Researcher: The target is a LolA-related protein from Caldimonas: MRFVRTACLLMALSSMAGSSLAWSVTELQHLLLAQPKRAIPFEEVRESPWLVTPRISRGTLHTSARGLEKRTIEPRSETWRLLDDRLEWSSSDGQPVRRVLYADAPAIAALAIALRRTVMGELKALQGDFHIEVEGNASLWNARLRPRHPDVARSLDLIELQGSQSRLQVIIVHERSGERSTIRLQY

The starting nanobody, numbered sequentially along its chain, is: QVQLAETGGGLVQPGGARTLSCAASESHFRSLYMGWYRQAPGKPRELVAEIDPNGTTDYGDSLKGRFTISRDNAANTVNLQMNNLAPEDTALYYCNALFLFLFSVSAYWGQGTQVTVSS

Co-folded model of the target and the binder:
């Protein structure tokens, strides 16, 4: 009788633990939106099958009503702007500003919109274009974004997000080319 | 990953014209910045012309009015029309592609095609 009662208690605890571990995109978005949007220091490691050593860069992510800016200051000054309708790139070395319209580049559009929305904590807006899996709990969470559209999936494999509480800490972009970017946010 | 093949080089008389063509082996050609550069022996490589995904062009300062860049997105080609050629236009002409992916700029180069302007 005592052994059977102990087994029943363990099964009940497993049941309750299972129901308390269900995370949703809505719950993660609520957590992320609790943080003010501002300038966030980062370190990025870019890996490629044809690079002997990874490229490392440092700078700041800036958010605004116009979009997301990734301002690199080391090793070289450059700015990527993820705007509503386009991606812009500029460099301090006197080169002209370069642009890619989202209408002309579906994979770039999906990635740029996903990164902008993610940094701003707006994950639910991405569910139309991405299948989103969320794991963990408030103290240690993970999300995986897989593109739904074949035109996007040909270039973009997966976006991984990791964080704790209201802090997005790591963004990992996996490209079909085998290139990988790891962006660590340094609050 | 982008392969570029230039054609149309050769020997040309002064005042003559020539069209260079560059074929790109890629499905995302429409998103590429395409261009032509040239290099004479012992000189640095210089911009001749560039055309962006929307058809906006830029030219080397001394080359406006004589040279015209155009692109055909259906054929995955970019062309350089060169008019009123002079001996100083003698160079190896390279096709170039810039691919902007998020947070990465990749440059691709052809092997080049020689244009020689004789007297």
């Amino acid at each position: 009788m005592r052994f059977v009662r102990t087994a029943c208690l363990l099964m009940a605890l497993s049941s309750m633990a299972g129901s308390s571990l269900a995370w949703s995109v809505t719950e993660l978005q609520h957590l992320l939106l609790a943080q003010p949007k501002r300038a966030i220091p980062f370190e990025e490691v870019r890996e490629s099958p044809w690079l002997v050593t990874p490229r490392i860069s440092r700078g700041t992510l800036h958010t605004s009503a116009r979009g997301l800016e990734k301002r690199t200051i080391e090793p070289r000054s450059e700015t990527w702007r993820l705007l509503d309708d386009r991606l812009e790139w500029s460099s301090s070395d006197g080169q002209p500003v370069r642009r890619v319209l989202y209408a002309d580049a579906p994979a770039i559009a999906a990635l740029a919109i996903a990164l902008r929305r993610t940094v701003m904590g707006e994950l639910k807006a991405l569910q139309g274009d991405f299948h989103i899996e969320v794991e963990g709990n408030a103290s240690l969470w993970n999300a995986r974004l897989r593109p739904r559209h074949p035109d996007v999936a040909r270039s973009l494999d997966l976006i991984e997000l990791q964080g704790s509480q209201s802090r997005l800490q790591v963004i990992i972009v996996h490209e079909r080319s085998g290139e990988r970017s790891t962006i660590r946010l340094q609050y | 990953q982008v392969q570029l093949a230039e054609t149309g080089g050769g020997l040309v008389q002064p005042g003559g014209a020539r069209t260079l063509s560059c074929a790109a082996s890629e499905s995302h050609f429409r998103s590429l910045y395409m261009g032509w550069y040239r290099q004479a022996p012992g000189k640095p490589r210089e911009l001749v012309a560039e055309i962006d995904p929307n058809g906006t062009t830029d030219y080397g300062d001394s080359l406006k009015g004589r040279f015209t860049i155009s692109r055909d997105n259906a054929a995955n080609t970019v062309n350089l029309q060169m008019n009123n050629l002079a001996p100083e236009d003698t160079a190896l002409y390279y096709c170039n592609a810039l691919f902007l992916f998020l947070f990465s700029v990749s440059a691709y180069w052809g092997q080049g095609t020689q244009v020689t302007v004789s007297s």

Modeller: All structures and binding outcomes here are computed predictions, not measurements.

Researcher: Is S104K predicted to outperform the starting design?

Modeller: Yes, it is. In the binder's CDR3 loop, Ser104 only grazes target Arg46 and Trp80. Lysine rests against Arg46 and forms salt bridges with target Glu175 and Glu179, so its reach and positive charge probably suit this acidic pair. Binder Phe101 also gains contact with target Ser155. The change is kept.

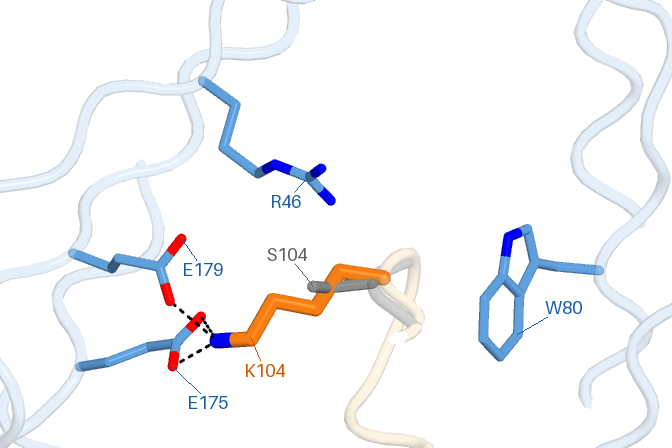
S104K, with the old side chain gray, the new one orange, and target Arg46, Trp80, Glu175 and Glu179 blue. Dashes in these pictures mark polar contacts in a single prediction; the discussion ignores those that don't recur across predictions.

Researcher: Is adding L100F with F103L affinity-enhancing, affinity-reducing or neutral?

Modeller: Affinity-enhancing, by prediction. The larger Phe100 keeps target Trp80, Arg98 and Val100 and adds Trp89. Leu103 stays against target Trp80 and Leu82, trades Lys70, Leu115 and Ile183 for Leu111 and Ala112, and hydrogen-bonds through its backbone to Arg46. The binder shifts, its Leu102 gaining target Ala107 and its Phe101 losing target Ile108. Neither change can take sole credit, and both carry forward.

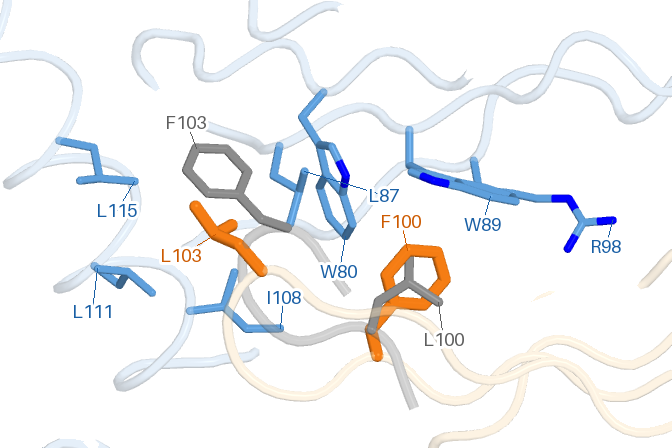
L100F and F103L among target Trp80, Trp89, Arg98 and Leu111.

Researcher: Does predicted binding drop with A107Q?

Modeller: No, it holds about steady. Binder Ala107 has no lasting target contact, while glutamine hydrogen-bonds to target Gln95. That bond may merely replace one with water. Alanine stays.

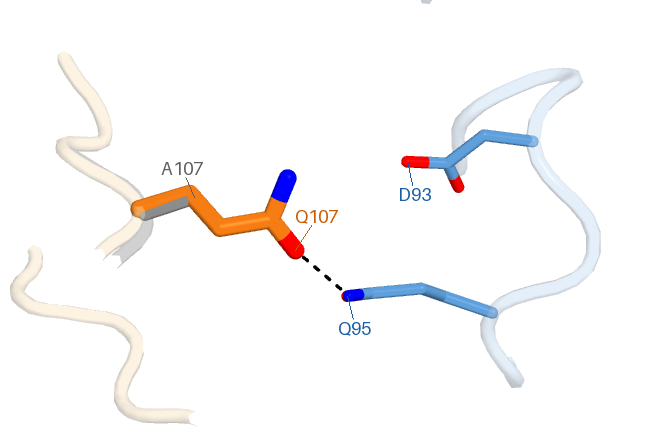
A107Q with target Asp93 and Gln95.

Researcher: With F101G and V105P, does the binder hold on as well as before?

Modeller: No, it is predicted to hold on far less well. Binder Phe101 lies against target Ser155, and Val105 against target Trp80 and Trp89; the variant cannot be placed reliably. Glycine removes a ring and proline restricts the backbone, so either could disturb CDR3. Neither is kept.

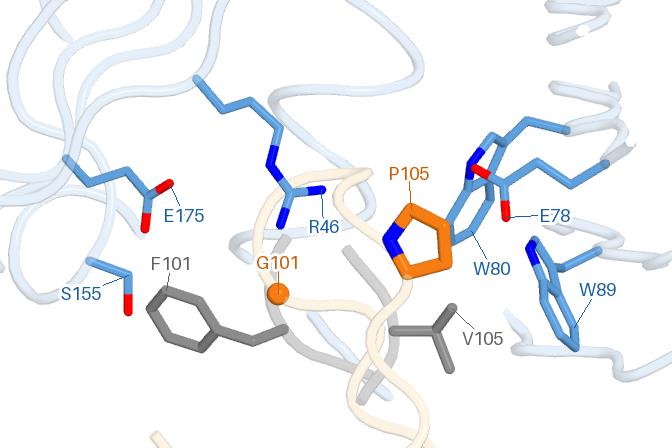
F101G and V105P with target Trp80, Trp89 and Ser155.

Researcher: Does L98R outperform the best design so far?

Modeller: No, its predicted binding is far worse. Binder Leu98 sits against target Arg98, and an arginine there would probably bring like charges together, though there is no dependable structure to confirm this. Leucine stays.

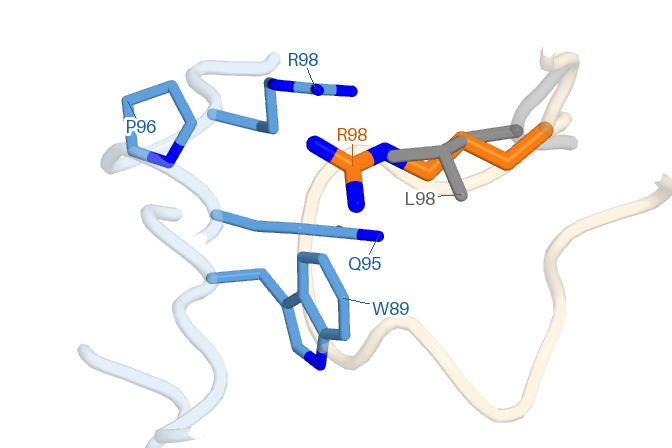
L98R laid onto the earlier pose, with target Trp89 and Arg98.

Researcher: How would you classify Y33E with V105I?

Modeller: As strongly affinity-reducing in the prediction. Tyr33, in CDR1, leans on target Arg98 and hydrogen-bonds to the backbone of Arg99. Glutamate lacks that ring and reach, while isoleucine might crowd valine's place by target Trp80 and Trp89. The new contacts are uncertain, and both changes are dropped.

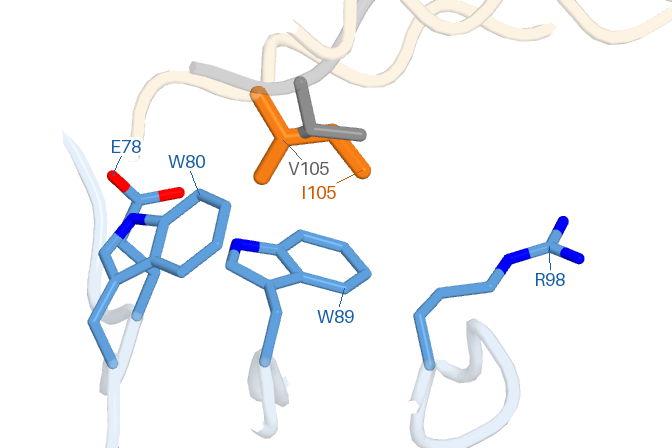
V105I with target Glu78, Trp80 and Trp89.

Researcher: Does binding drop with F101G and K104G?

Modeller: Yes, predicted binding falls steeply, and no clear bound arrangement emerges. The glycines remove both the ring beside target Ser155 and the charge paired with target Glu175 and Glu179. They may also loosen the loop. Neither carries forward.

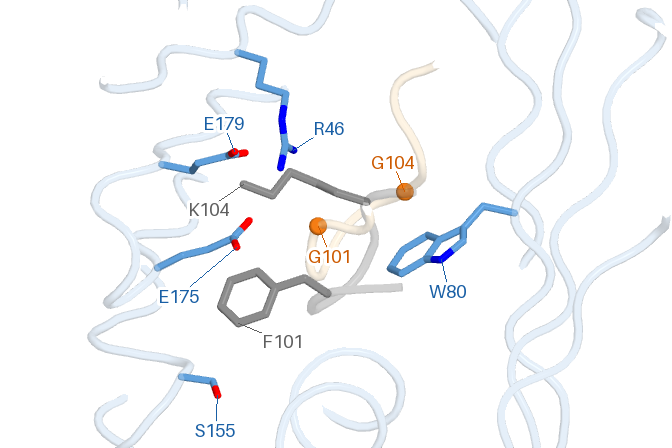
F101G and K104G with target Ser155, Glu175 and Glu179.

Researcher: Does the F29T design still hold onto the target as well?

Modeller: Yes, about as well, as modelled. Neither phenylalanine nor threonine at this CDR1 position makes steady target contact, which probably explains the tolerance. Phe29 stays.

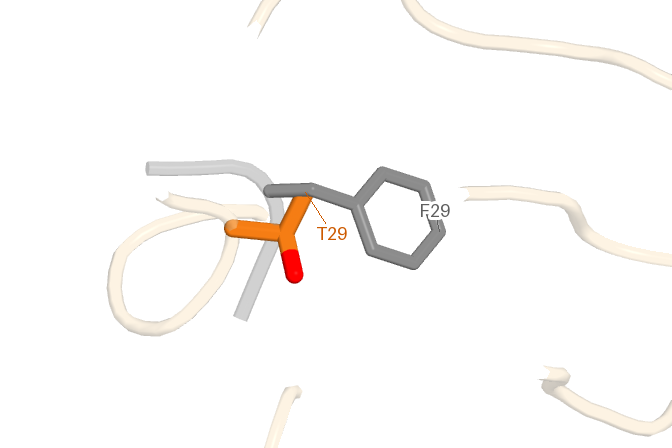
F29T, with the old binder overlaid and no target residue close enough to draw.

Researcher: Is it fair to say L103V outperforms the best design so far?

Modeller: No, it is predicted to underperform by a wide margin. Binder Leu103 nestles among target Trp80, Leu82, Leu111 and Ala112. Valine is also hydrophobic, but shorter and branched nearer the backbone, so it may fill that space poorly. Its placement is unresolved, and leucine stays.

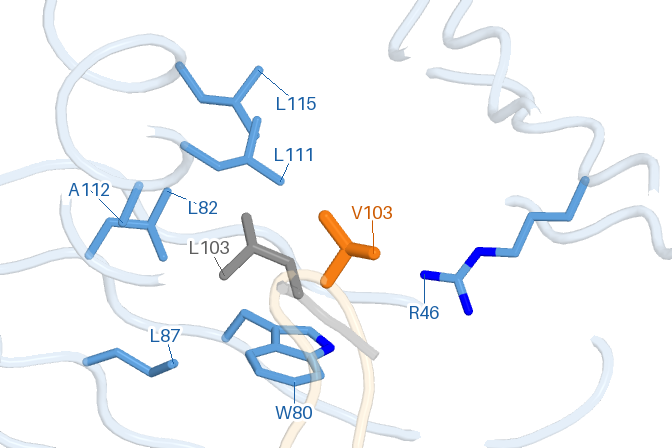
L103V laid onto the earlier pose, with target Trp80, Leu82, Leu111 and Ala112.

Researcher: Do Y33V and L98V together enhance affinity, reduce it or leave it alone?

Modeller: They greatly reduce predicted affinity. Binder Tyr33 and Leu98 both press against target Arg98, which the valines scarcely reach, and the hydrogen bond to target Arg99 disappears. Side-chain length seems to matter around this arginine. Both changes are discarded.

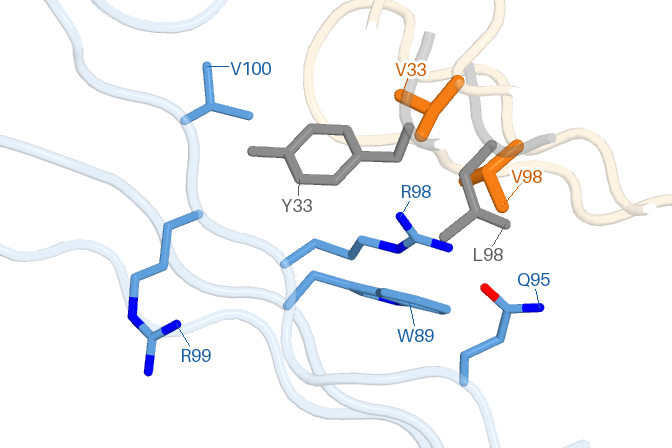
Y33V and L98V with target Trp89, Arg98 and Arg99.

Researcher: Judge N54P with K104L: does binding drop?

Modeller: Yes, modelled binding drops sharply, and the binder sits differently. Leu104 touches target Ile108, Leu111 and Glu175 but cannot make lysine's salt bridges. In CDR2, Asn54 brushes target Asp104, whereas proline brushes target Arg76. The lost charge is a plausible cause, although proline could contribute. Neither is kept.

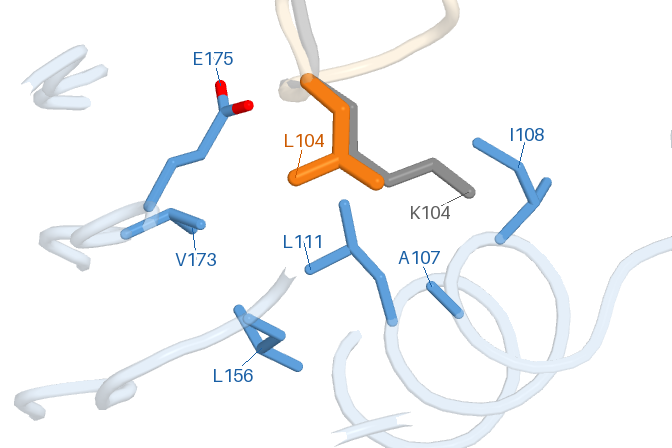
K104L, with the old binder overlaid, beside target Ile108, Leu111 and Glu175.

Researcher: With N54E and K104I, does it hold on as well as before?

Modeller: No, its expected hold is far weaker, with no trustworthy placement. Isoleucine cannot pair with the target's glutamates as lysine does, and binder Glu54 might be repelled by target Asp104. The best design so far is unchanged.

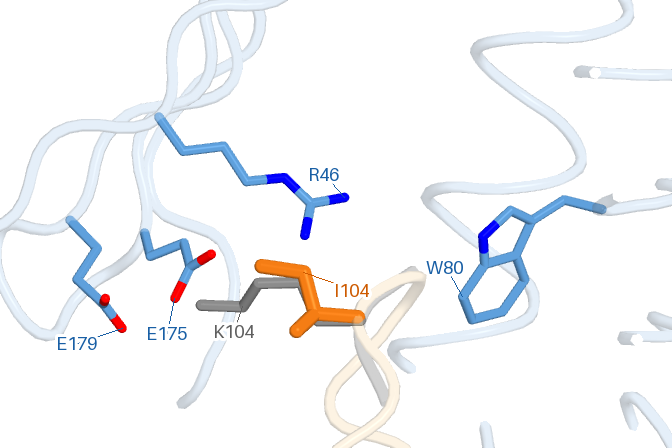
K104I laid onto the earlier pose, with target Arg46, Glu175 and Glu179.

Researcher: Does Y33E with E50G outperform that design?

Modeller: No, it is predicted to bind far worse. Glu33 forms a salt bridge with target Arg98 but loses tyrosine's hydrogen bond to Arg99. Meanwhile, glycine gives up the packing and salt bridge that binder Glu50 makes with Arg98. The relocated charge apparently cannot cover those losses, so both changes go.

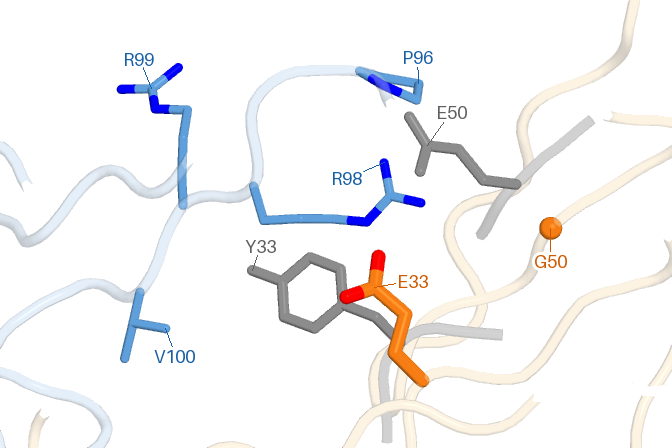
Y33E and E50G with target Pro96, Arg98 and Arg99.

Researcher: How do you classify L98N with K104D?

Modeller: The prediction is strongly affinity-reducing. The new contacts cannot be established, but asparagine replaces a hydrophobic neighbour of target Arg98 with a polar one, and aspartate would put negative charge near target Glu175 and Glu179. Either could hurt, and neither stays.

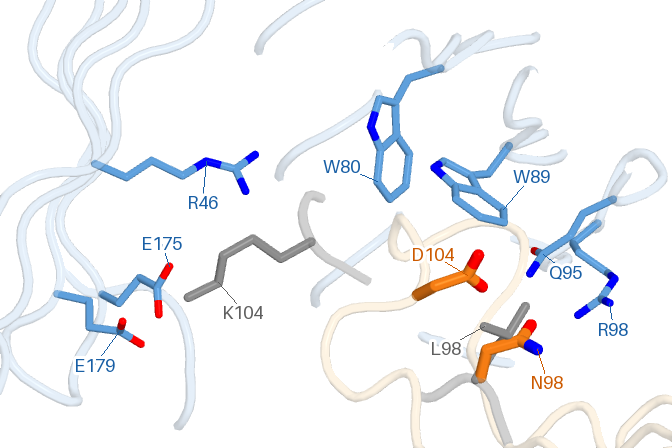
L98N and K104D laid onto the earlier pose, with target Arg98, Glu175 and Glu179.

Researcher: Does binding fall with F101G and K104P?

Modeller: Yes, computed binding falls a long way, leaving no reliable bound structure. The ring beside target Ser155 and the salt-bridging lysine are both gone, and proline may distort CDR3. Both changes are dropped. Since F101G comes paired each time, its own cost is unknown.

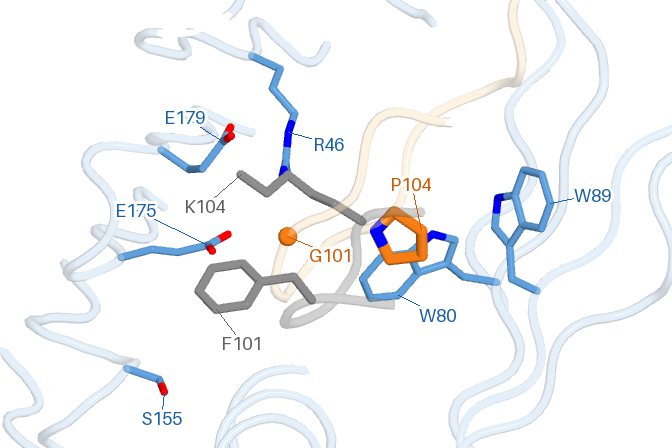
F101G and K104P with target Ser155, Glu175 and Glu179.

Researcher: With D58V and L98F, does the binder still hold on as well?

Modeller: Yes, and it is predicted to hold on better. Phe98 keeps leucine's contact with target Arg98 and adds Trp89, while binder Phe100 gains target Leu87. In CDR2, Asp58 has no steady contact and valine only skims target Pro96. The added aromatic packing is a plausible explanation, but the two effects cannot be separated. Both changes are kept.

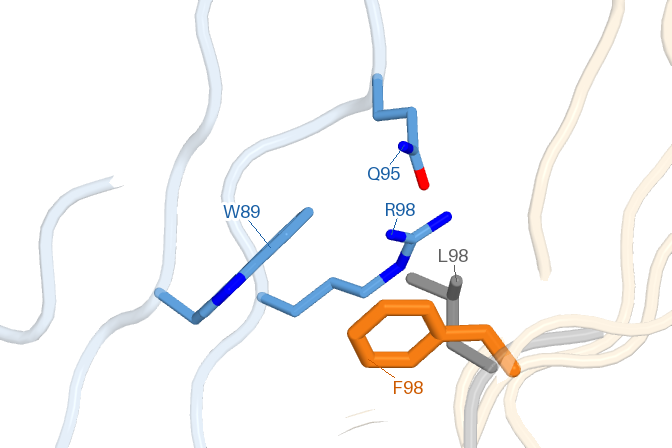
L98F with target Trp89, Gln95 and Arg98.

Researcher: Which design is best overall?

Modeller: The one combining D58V, L98F, L100F, F103L and S104K. It is predicted to bind far better than the start, with moderate confidence in its interface. Its sequence is: QVQLAETGGGLVQPGGARTLSCAASESHFRSLYMGWYRQAPGKPRELVAEIDPNGTTVYGDSLKGRFTISRDNAANTVNLQMNNLAPEDTALYYCNAFFFFLLKVSAYWGQGTQVTVSS

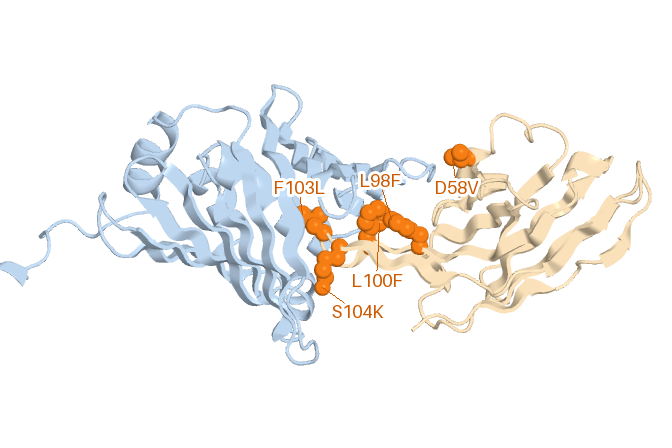
The final complex, with the target pale blue, the binder pale orange and side chains that differ from the start as orange spheres.

Researcher: What does this target want from a binder?

Modeller: The predictions favor a largely hydrophobic CDR3 with one well-placed positive charge. Binder Phe98, Phe100 and Val105 cover the target's strands around Trp80 and Trp89. Binder Leu102 and Leu103 reach the helix carrying target Leu111, and Phe101 meets target Ser155. Lys104 supplies the charge for target Glu175 and Glu179.

They also favor surrounding target Arg98 with large side chains and an acid: binder Tyr33, Phe98 and Phe100 provide packing, and Glu50 the salt bridge. Binder positions 29 and 107 tolerate the changes tried.

They disfavor arginine at binder position 98 and valine at 103. From paired changes, where blame is less certain, they also argue against replacing Lys104 or Tyr33, shrinking the side chains around target Arg98, and putting glycine or proline into the contacting stretch of CDR3.